# Residue replacements in a minibinder against an Ancylostoma saposin B-type protein

The target was the saposin B-type domain-containing protein from Ancylostoma.

Target sequence: MQCTAKRMKVVYLIATFCLVYLANATRDCRLECFQAAQSYRNGKHDKVGNIEEYVMKDCEGFAKDLRYQCSKAVPLILTNADIKKTIEAWDTDSASSKDTEKRVKRFCKKACRKASQSK

Starting binder sequence: MKLSRPELRARLLERADELMERRRRETGSSRSKSYFMRRMIADRALDLADAAANGDADAADVVAALLNQ

A model of the two together, with the target as the first chain:
């Protein structure tokens, strides 16, 4: 009984730690993905010539200050047509800025979780 | 001398605003408002400060650079 209770507590502690660790492991990816979405938003708004180069350069500027992993996060935005469409609508009269930010954050949560599982 | 975690966060919010403005100047892009971006940057900087306290020298350099803007 004591061994069984101790093993159950250890299993719960390991499972809880793994869930917290996995959540924290995608936290950086989600921040970096959201930053890339903002860079895409700004680049489209300013009609930059090479949007992919602009988004990567902006991310690398933040990486210098905040240790971003731009090579993983930037493609999450650039390779998804639906999220790019959402971001392009961000500054229109037909879209709430807070609602659009919420949709981008939700996308980044899902994309980062999927990316962490691809290894 | 010691800042509480909320006081450190408040200073990091100010530095996040300054970082975002500096990045705008350096990239030449216009910036649309975001309700979440400054908070997310400050929270990342807090995570780096925690790492620095646990011996991550690279994190310590990042936090020191950010605070000295």
């Amino acid at each position: 009984m004591q061994c069984t209770a101790k093993r159950m507590k250890v299993v719960y502690l390991i499972a809880t730690f793994c869930l917290v660790y996995l959540a924290n492991a995608t936290r950086d990816c989600r921040l970096e993905c959201f930053q890339a979405a903002q860079s895409y938003r700004n680049g489209k708004h300013d009609k930059v010539g090479n949007i992919e180069e602009y988004v990567m350069k902006d991310c690398e500027g933040f990486a210098k200050d905040l240790r971003y992993q731009c090579s993983k996060a930037v493609p999450l935005i650039l390779t998804n047509a639906d999220i790019k469409k959402t971001i392009e609508a961000w500054d229109t009269d037909s879209a709430s800025s807070k609602d659009t930010e919420k949709r981008v954050k939700r996308f980044c949560k899902k994309a980062c979780r999927k990316a962490s599982q691809s290894k | 001398m010691k800042l509480s975690r909320p006081e450190l966060r408040a200073r990091l919010l100010e530095r996040a605003d300054e970082l975002m403005e500096r990045r705008r100047r350096e990239t030449g892009s216009s910036r649309s408002k975001s309700y979440f971006m400054r908070r997310m940057i400050a929270d990342r900087a807090l995570d780096l400060a925690d790492a620095a306290a646990n011996g991550d020298a690279d994190a310590a350099d990042v936090v020191a650079a950010l605070l000295n803007q």

All structures and effects on binding described here were inferred by computation, not observed in experiments.

## R44D

The first design replaced R44, in the binder's second helix, with aspartate and was predicted to bind worse than the starting sequence. That sequence stayed the parent, meaning the best design so far and the basis for the next.

R44 had rested against target D28 and L31, forming a salt bridge with D28 while lying near the like-charged R67. The variant could not be placed reliably on the target. Aspartate may have given up the packing and brought a repelling charge toward D28.

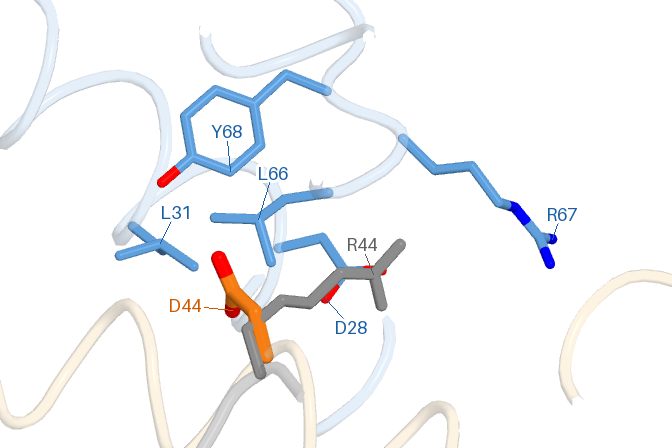
R44D laid onto the parent's pose near target D28, L31 and R67, with the old side chain gray, the new one orange and target residues blue. The close-ups each come from a single predicted structure, whose polar contacts are dashed; the text counts only contacts that most of the models share.

## F36T

With F36T, in the second helix, the binder was predicted to bind better, and this design became the parent. Phenylalanine had lain against target F34, E101 and K105. Threonine still met F34 and K105 and formed a hydrogen bond with E101. A small side chain bearing both a methyl and a hydroxyl plausibly suited this partly charged patch better than a ring. Nearby, binder R31 gained contact with target N42, while binder S34 lost its hydrogen bond to target Q38.

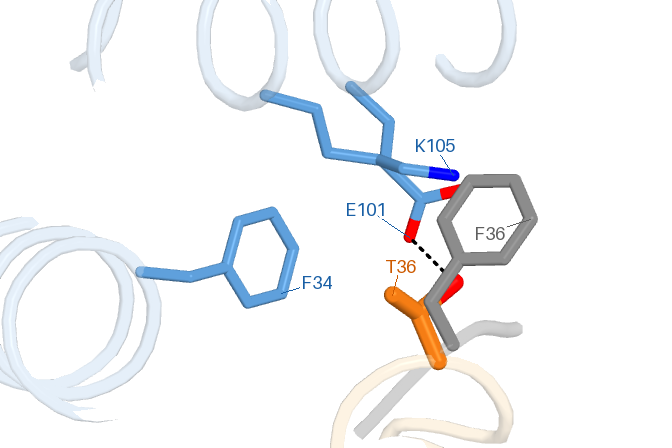
F36T with target F34, E101 and K105.

## R23Y

Replacing R23 in the first helix with tyrosine gave a design predicted to bind far worse, and the parent was kept. Arginine had lain across target G61 and F62 and formed a salt bridge with D58. No dependable arrangement emerged for the variant, so one can only infer that a rigid, uncharged ring fitted poorly where a flexible cation had been.

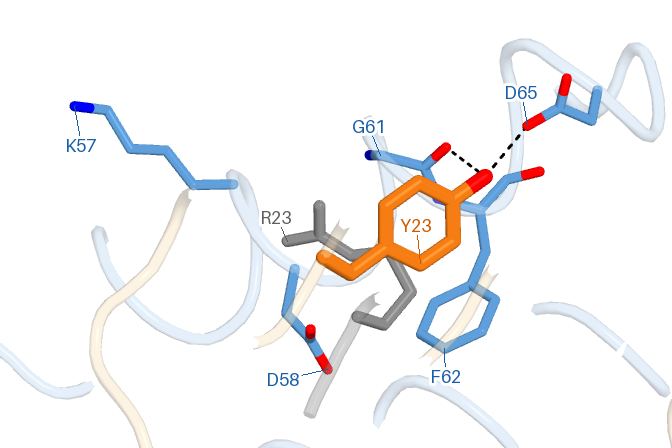
R23Y with target D58, G61, F62 and D65.

## M37L

The M37L design, altered in the second helix, was predicted to bind better and took over as parent. Methionine had touched target L31, F34 and Q35. Leucine kept F34 and Q35 but exchanged L31 for F62, suggesting that its compact, branched shape fitted well between the aromatic rings. The improvement came even though binder R44 lost its salt bridge to target D28.

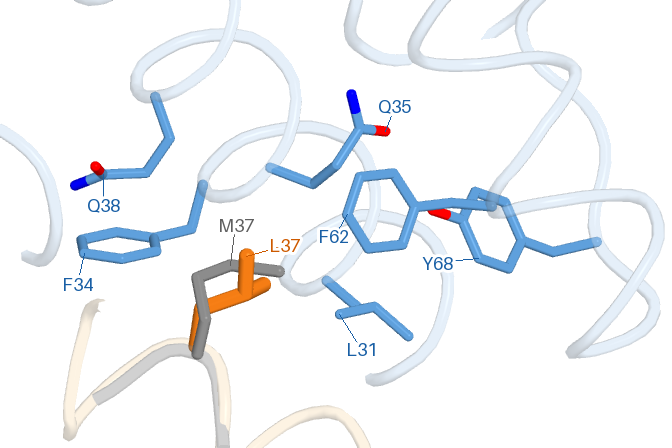
M37L with target L31, F34, Q35 and F62.

## K2P and T27S

K2P, in the binder's opening loop, was combined with T27S in the first helix. The design was predicted to bind better, and both replacements were carried forward.

Position 2 made no lasting contact with the target in either form. T27 had leaned on target Y54 and D58, whereas serine reached only Y54. These contacts did not explain the gain, and neither replacement could be credited alone.

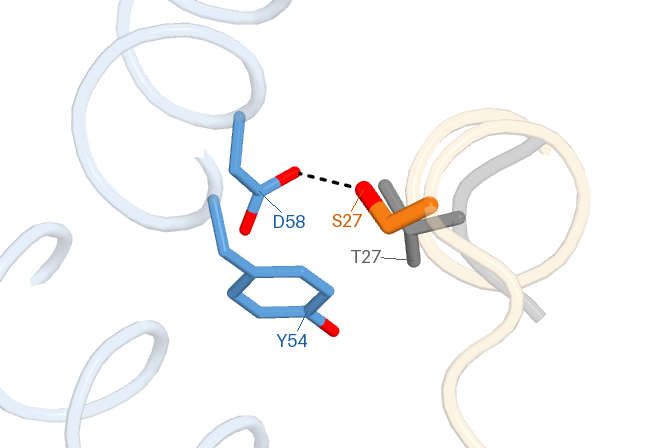
T27S with target Y54 and D58.

## R44V and L48D

A design carrying R44V and L48D, both in the second helix, was predicted to bind about as well as the parent and was not adopted.

In the parent, R44 touched target L31 and hydrogen-bonded to the backbone of target L66 and R67, close to R67's positive charge. Valine instead nestled against target R27 and L31. Binder L48 had only grazed target L66 and R67, while aspartate formed a salt bridge with R67. Binder M20, T36 and I41 gained packing, and binder L37 lost touch with target F62. Gains and losses may have cancelled, though the separate effects remained unknown.

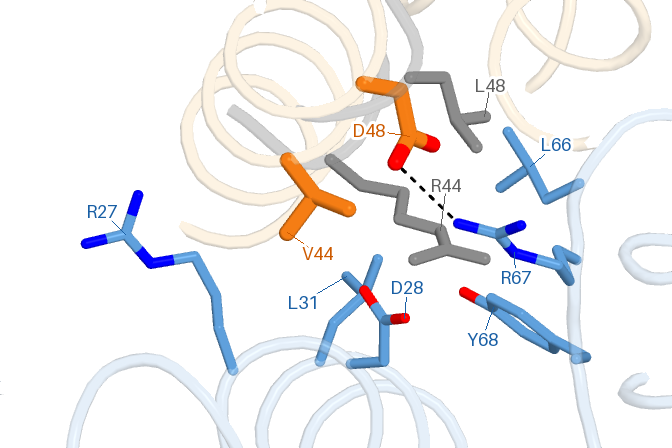
R44V and L48D with target R27, L31, L66 and R67.

## R39E

After the charge reversal R39E in the second helix, the binder was predicted to bind worse, so arginine stayed. R39 had sat near the like-charged target K105, but glutamate formed no stable contact in its place. Binder T36 gained packing against target E101, while binder L37 parted from target F62 and binder R44 lost its hydrogen bond to the backbone of target L66. Those losses may have outweighed any relief from repulsion.

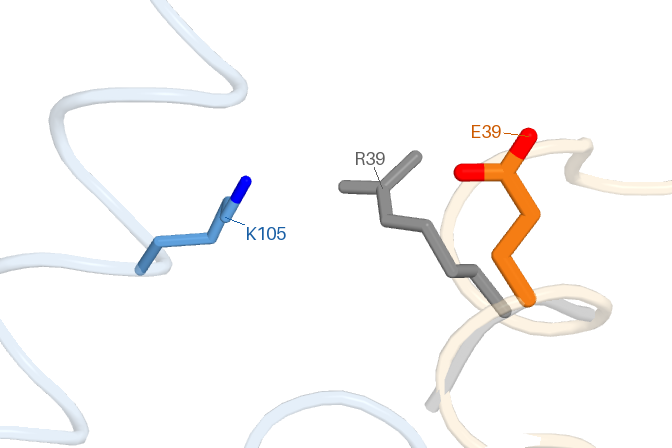
R39E with target K105.

## N54R

The design with N54R, late in the second helix, was predicted to bind worse and was set aside. Neither side chain engaged the target consistently. Binder R44 picked up contact with target D28 and lost its hydrogen bond to the backbone of target L66, so any effect was probably indirect.

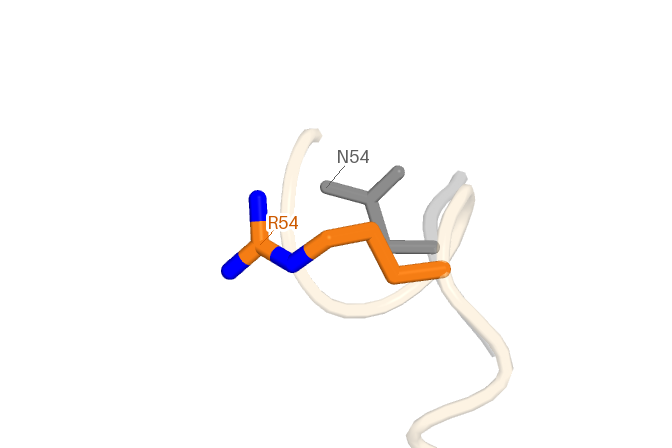
N54R, with no target residue near enough to draw.

## E18R

Exchanging E18 in the first helix for arginine produced a design predicted to bind better, which became the parent. Neither residue held a steady contact with the target, so the contacts offered no explanation. A longer-range attraction was conceivable, since this helix faced the acidic target residues D58 and D65.

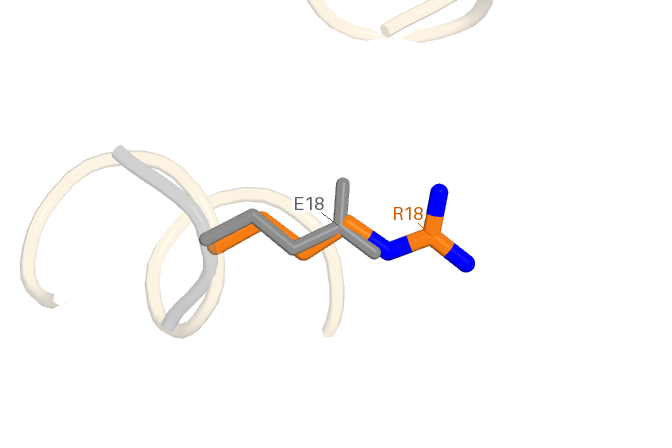
E18R, with no target residue near enough to draw.

## A57P

With A57P in the third helix, the binder was predicted to bind worse, and alanine was retained. Position 57 had no regular partner on the target before or after. Although binder S34, T36 and I41 gained packing, binder R44 lost its hydrogen bonds to the target backbone at L66 and R67, and binder L37 left target F62. Proline restricts the backbone and may have shifted how the helices sat.

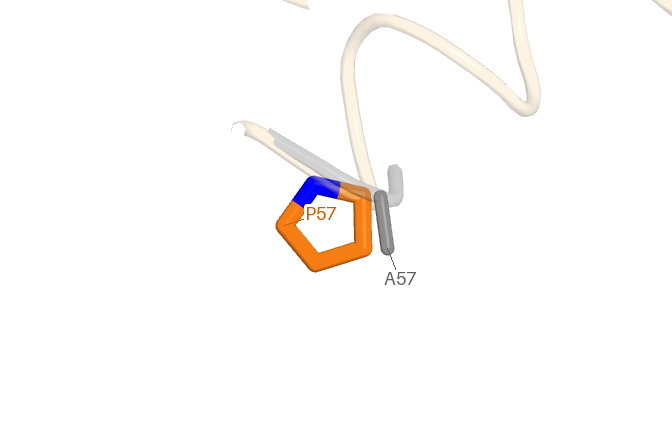
A57P, with the old binder laid onto the new pose and no target residue near enough to draw.

## L37F

Enlarging binder L37 to phenylalanine gave a design predicted to bind worse, so leucine remained. The ring kept leucine's contacts with target F34, Q35 and F62 and added L31, but binder I41 lost its hold on F62. The larger residue may have crowded its neighbour a helical turn away, a reminder that touching more of the target need not mean fitting it better.

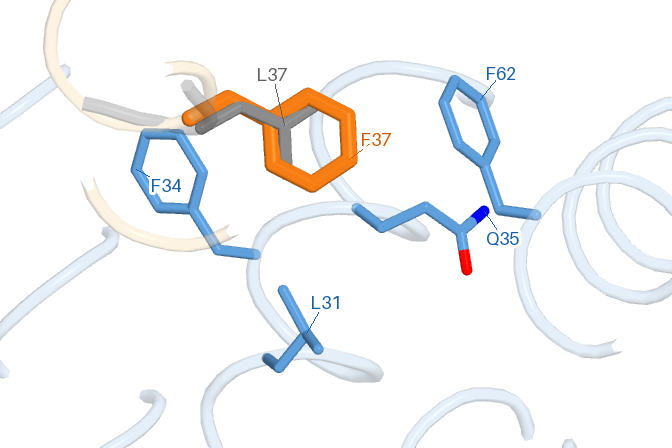
L37F with target L31, F34, Q35 and F62.

## R23K

The R23K design kept a positive charge at this first-helix position and was predicted to bind worse, leaving the parent unchanged. Like arginine, lysine lay against target G61 and F62, and it added a hydrogen bond to the G61 backbone and a salt bridge with target D65. Binder R44 and V62 also gained contacts. However, binder S27 separated from target Y54, and binder L37 from target F62. The new polar bonds may have come at the expense of the fit against those rings.

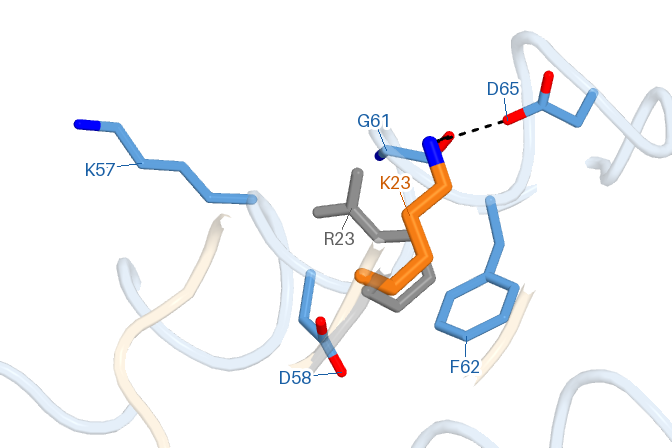
R23K with target G61, F62 and D65.

## S29G and L37Q

S29G, in the loop after the first helix, was paired with L37Q in the second helix. This design was predicted to bind far worse, and neither replacement was kept.

S29 had touched and hydrogen-bonded to target N42, whereas glycine merely brushed D46. Glutamine at 37 hydrogen-bonded to target Q35 and touched Q38, abandoning F34 and F62. Binder R31, S32 and S34 found new polar partners, while contacts with target H45 and Y54 disappeared. Lost hydrophobic packing and a looser loop were both plausible causes, and this design could not separate them.

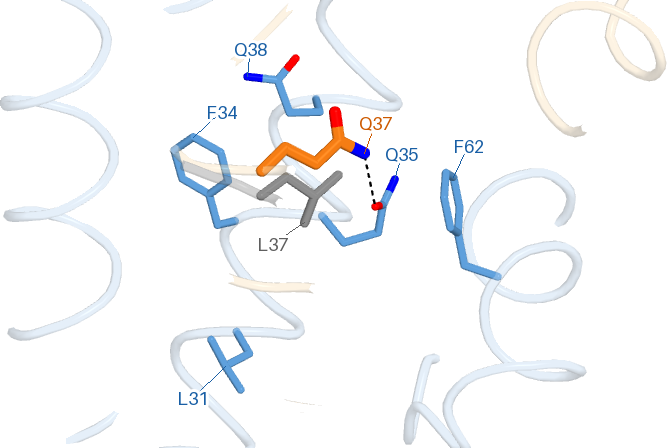
L37Q with target F34, Q35, Q38 and F62.

## L19N

When L19 in the first helix became asparagine, the binder was predicted to bind far worse, and the parent stood. Leucine had covered target F62, D65 and L66. The variant had no trustworthy bound structure to inspect, but a short polar amide would be expected to make a poor partner for this largely hydrophobic surface.

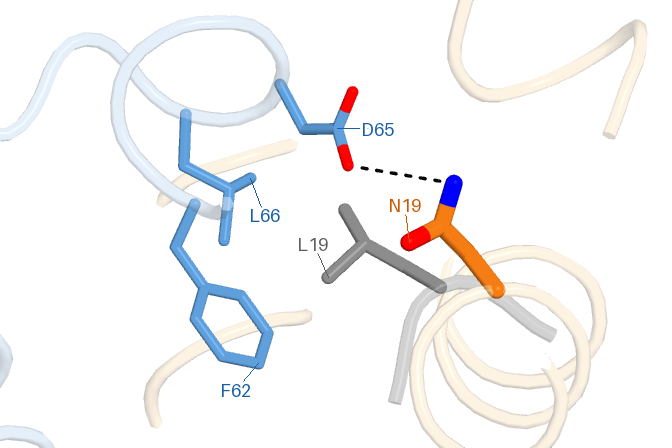
L19N with target F62, D65 and L66.

## G28R

The loop replacement G28R yielded a design predicted to bind worse, which was dropped. Glycine and arginine alike only skimmed target D46. Binder R31 gained a hydrogen bond to target N42, and binder T36 and R44 gained packing, but binder L37 lost target F62 and the binder's own L66 lost target L66. Glycine may have allowed a turn out of the helix that arginine adopted less easily.

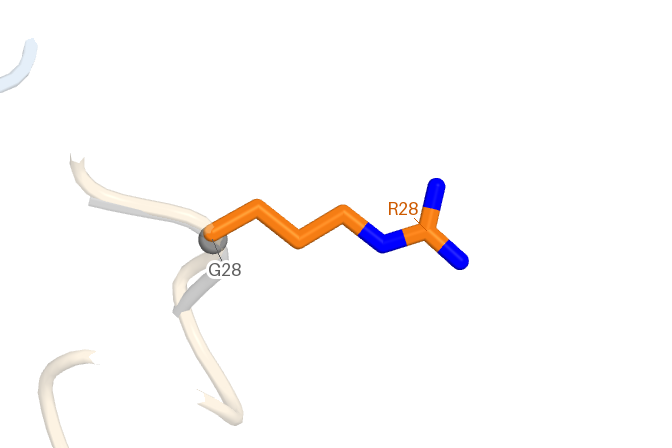
G28R, with no target residue near enough to draw.

## R23V

With valine in place of binder R23, the design was predicted to bind worse, and arginine was again retained. Valine preserved the contacts with target G61 and F62. Binder M20 reached F62 and binder S27 hydrogen-bonded to target D58, but binder L37 lost F62 and binder L66 lost target L66. Together with tyrosine and lysine, this suggested that neither packing nor charge alone reproduced arginine's fit.

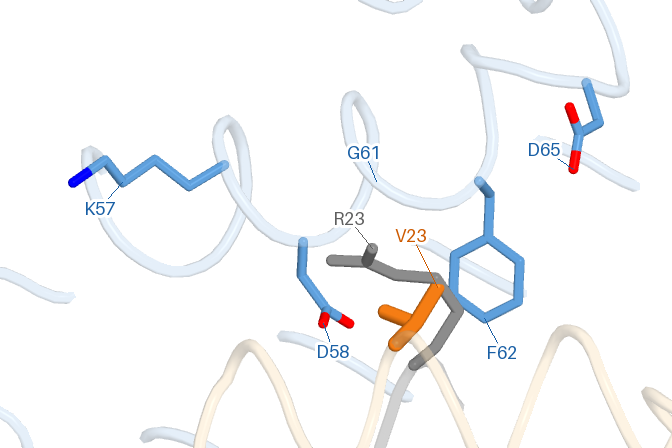
R23V with target D58, G61 and F62.

## I41E

The I41E design, changed in the second helix, was predicted to bind far worse and was discarded. Isoleucine had pressed against target F62 and L66. The variant's position on the target was uncertain, but burying a carboxylate against these nonpolar residues would probably have stripped away its water without supplying a partner.

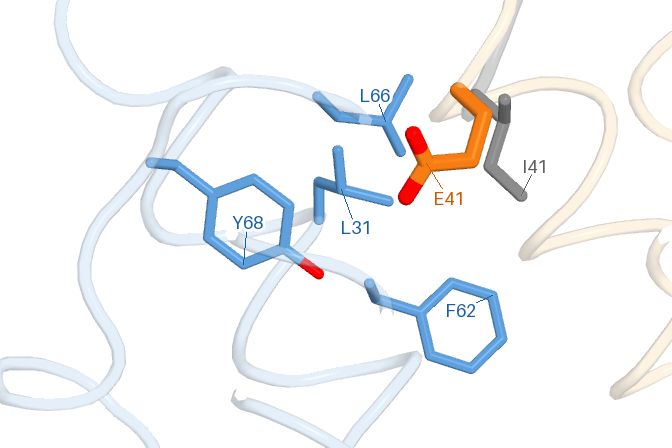
I41E laid onto the parent's pose, with target L31, F62, L66 and Y68.

## I41Q

Glutamine at the same binder position also gave a design predicted to bind far worse, so isoleucine stayed. Again no reliable complex emerged. Because glutamine is neutral, charge alone could not account for both results. The likelier reading was that target F62 and L66 needed a hydrophobic partner here.

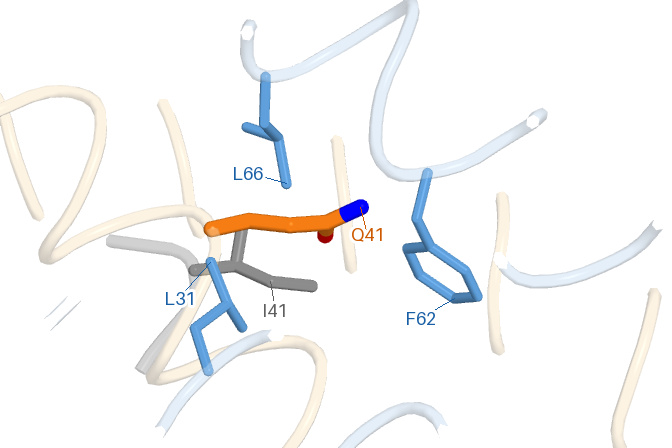
I41Q laid onto the parent's pose, with target L31, F62 and L66.

## D47N

Replacing D47 in the second helix with asparagine gave a design predicted to bind worse, and the parent was kept. Asparagine still touched target R27 but could not form aspartate's salt bridge with it. Binder S34, T36 and I41 gained packing, while binder L37 lost target F62 and binder R44 lost its hydrogen bond to the backbone of target R67. Since the two side chains are similar in size, the missing charge was the simplest explanation.

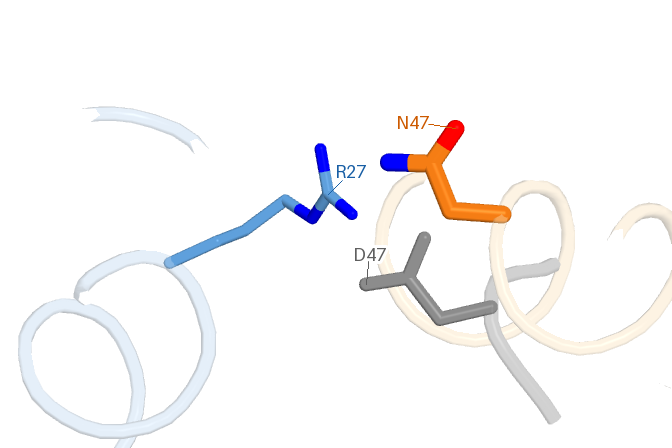
D47N with target R27.

## The final design: K2P, E18R, T27S, F36T and M37L

The best design overall was the parent established by E18R. It was predicted to bind far better than the starting binder, with a confidently modelled interface.

Final sequence: MPLSRPELRARLLERADRLMERRRRESGSSRSKSYTLRRMIADRALDLADAAANGDADAADVVAALLNQ

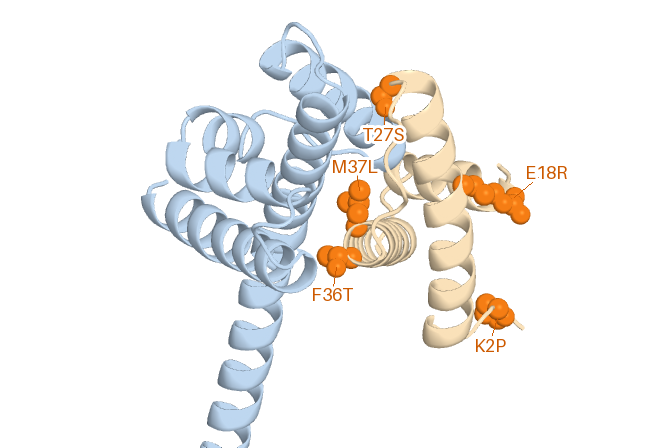
The final complex, with the target pale blue, the binder pale orange and side chains that differ from the start as orange spheres.

## What the predictions favored against this target

The predictions favored aliphatic side chains at binder positions 19, 37 and 41, gathered around target F62 and extending to target F34 and L66. Binder M40 packed alongside but was never varied. Leucine suited position 37 better than methionine or phenylalanine, and the small, hydrogen-bonding threonine suited position 36 better than phenylalanine.

Around this core, they favored arginine at binder position 23, over target G61 and F62, and a negative charge at 47, facing target R27. Position 44 accepted arginine, or valine when paired with L48D, but fared worse with aspartate. E18R and the K2P and T27S pair helped for reasons the contacts did not reveal.

The clearest things to avoid were polar residues at 19 or 41, tyrosine at 23, and S29G combined with L37Q. The predictions also disfavored G28R, R39E, N54R and A57P, so a position with little direct contact was not necessarily free to change.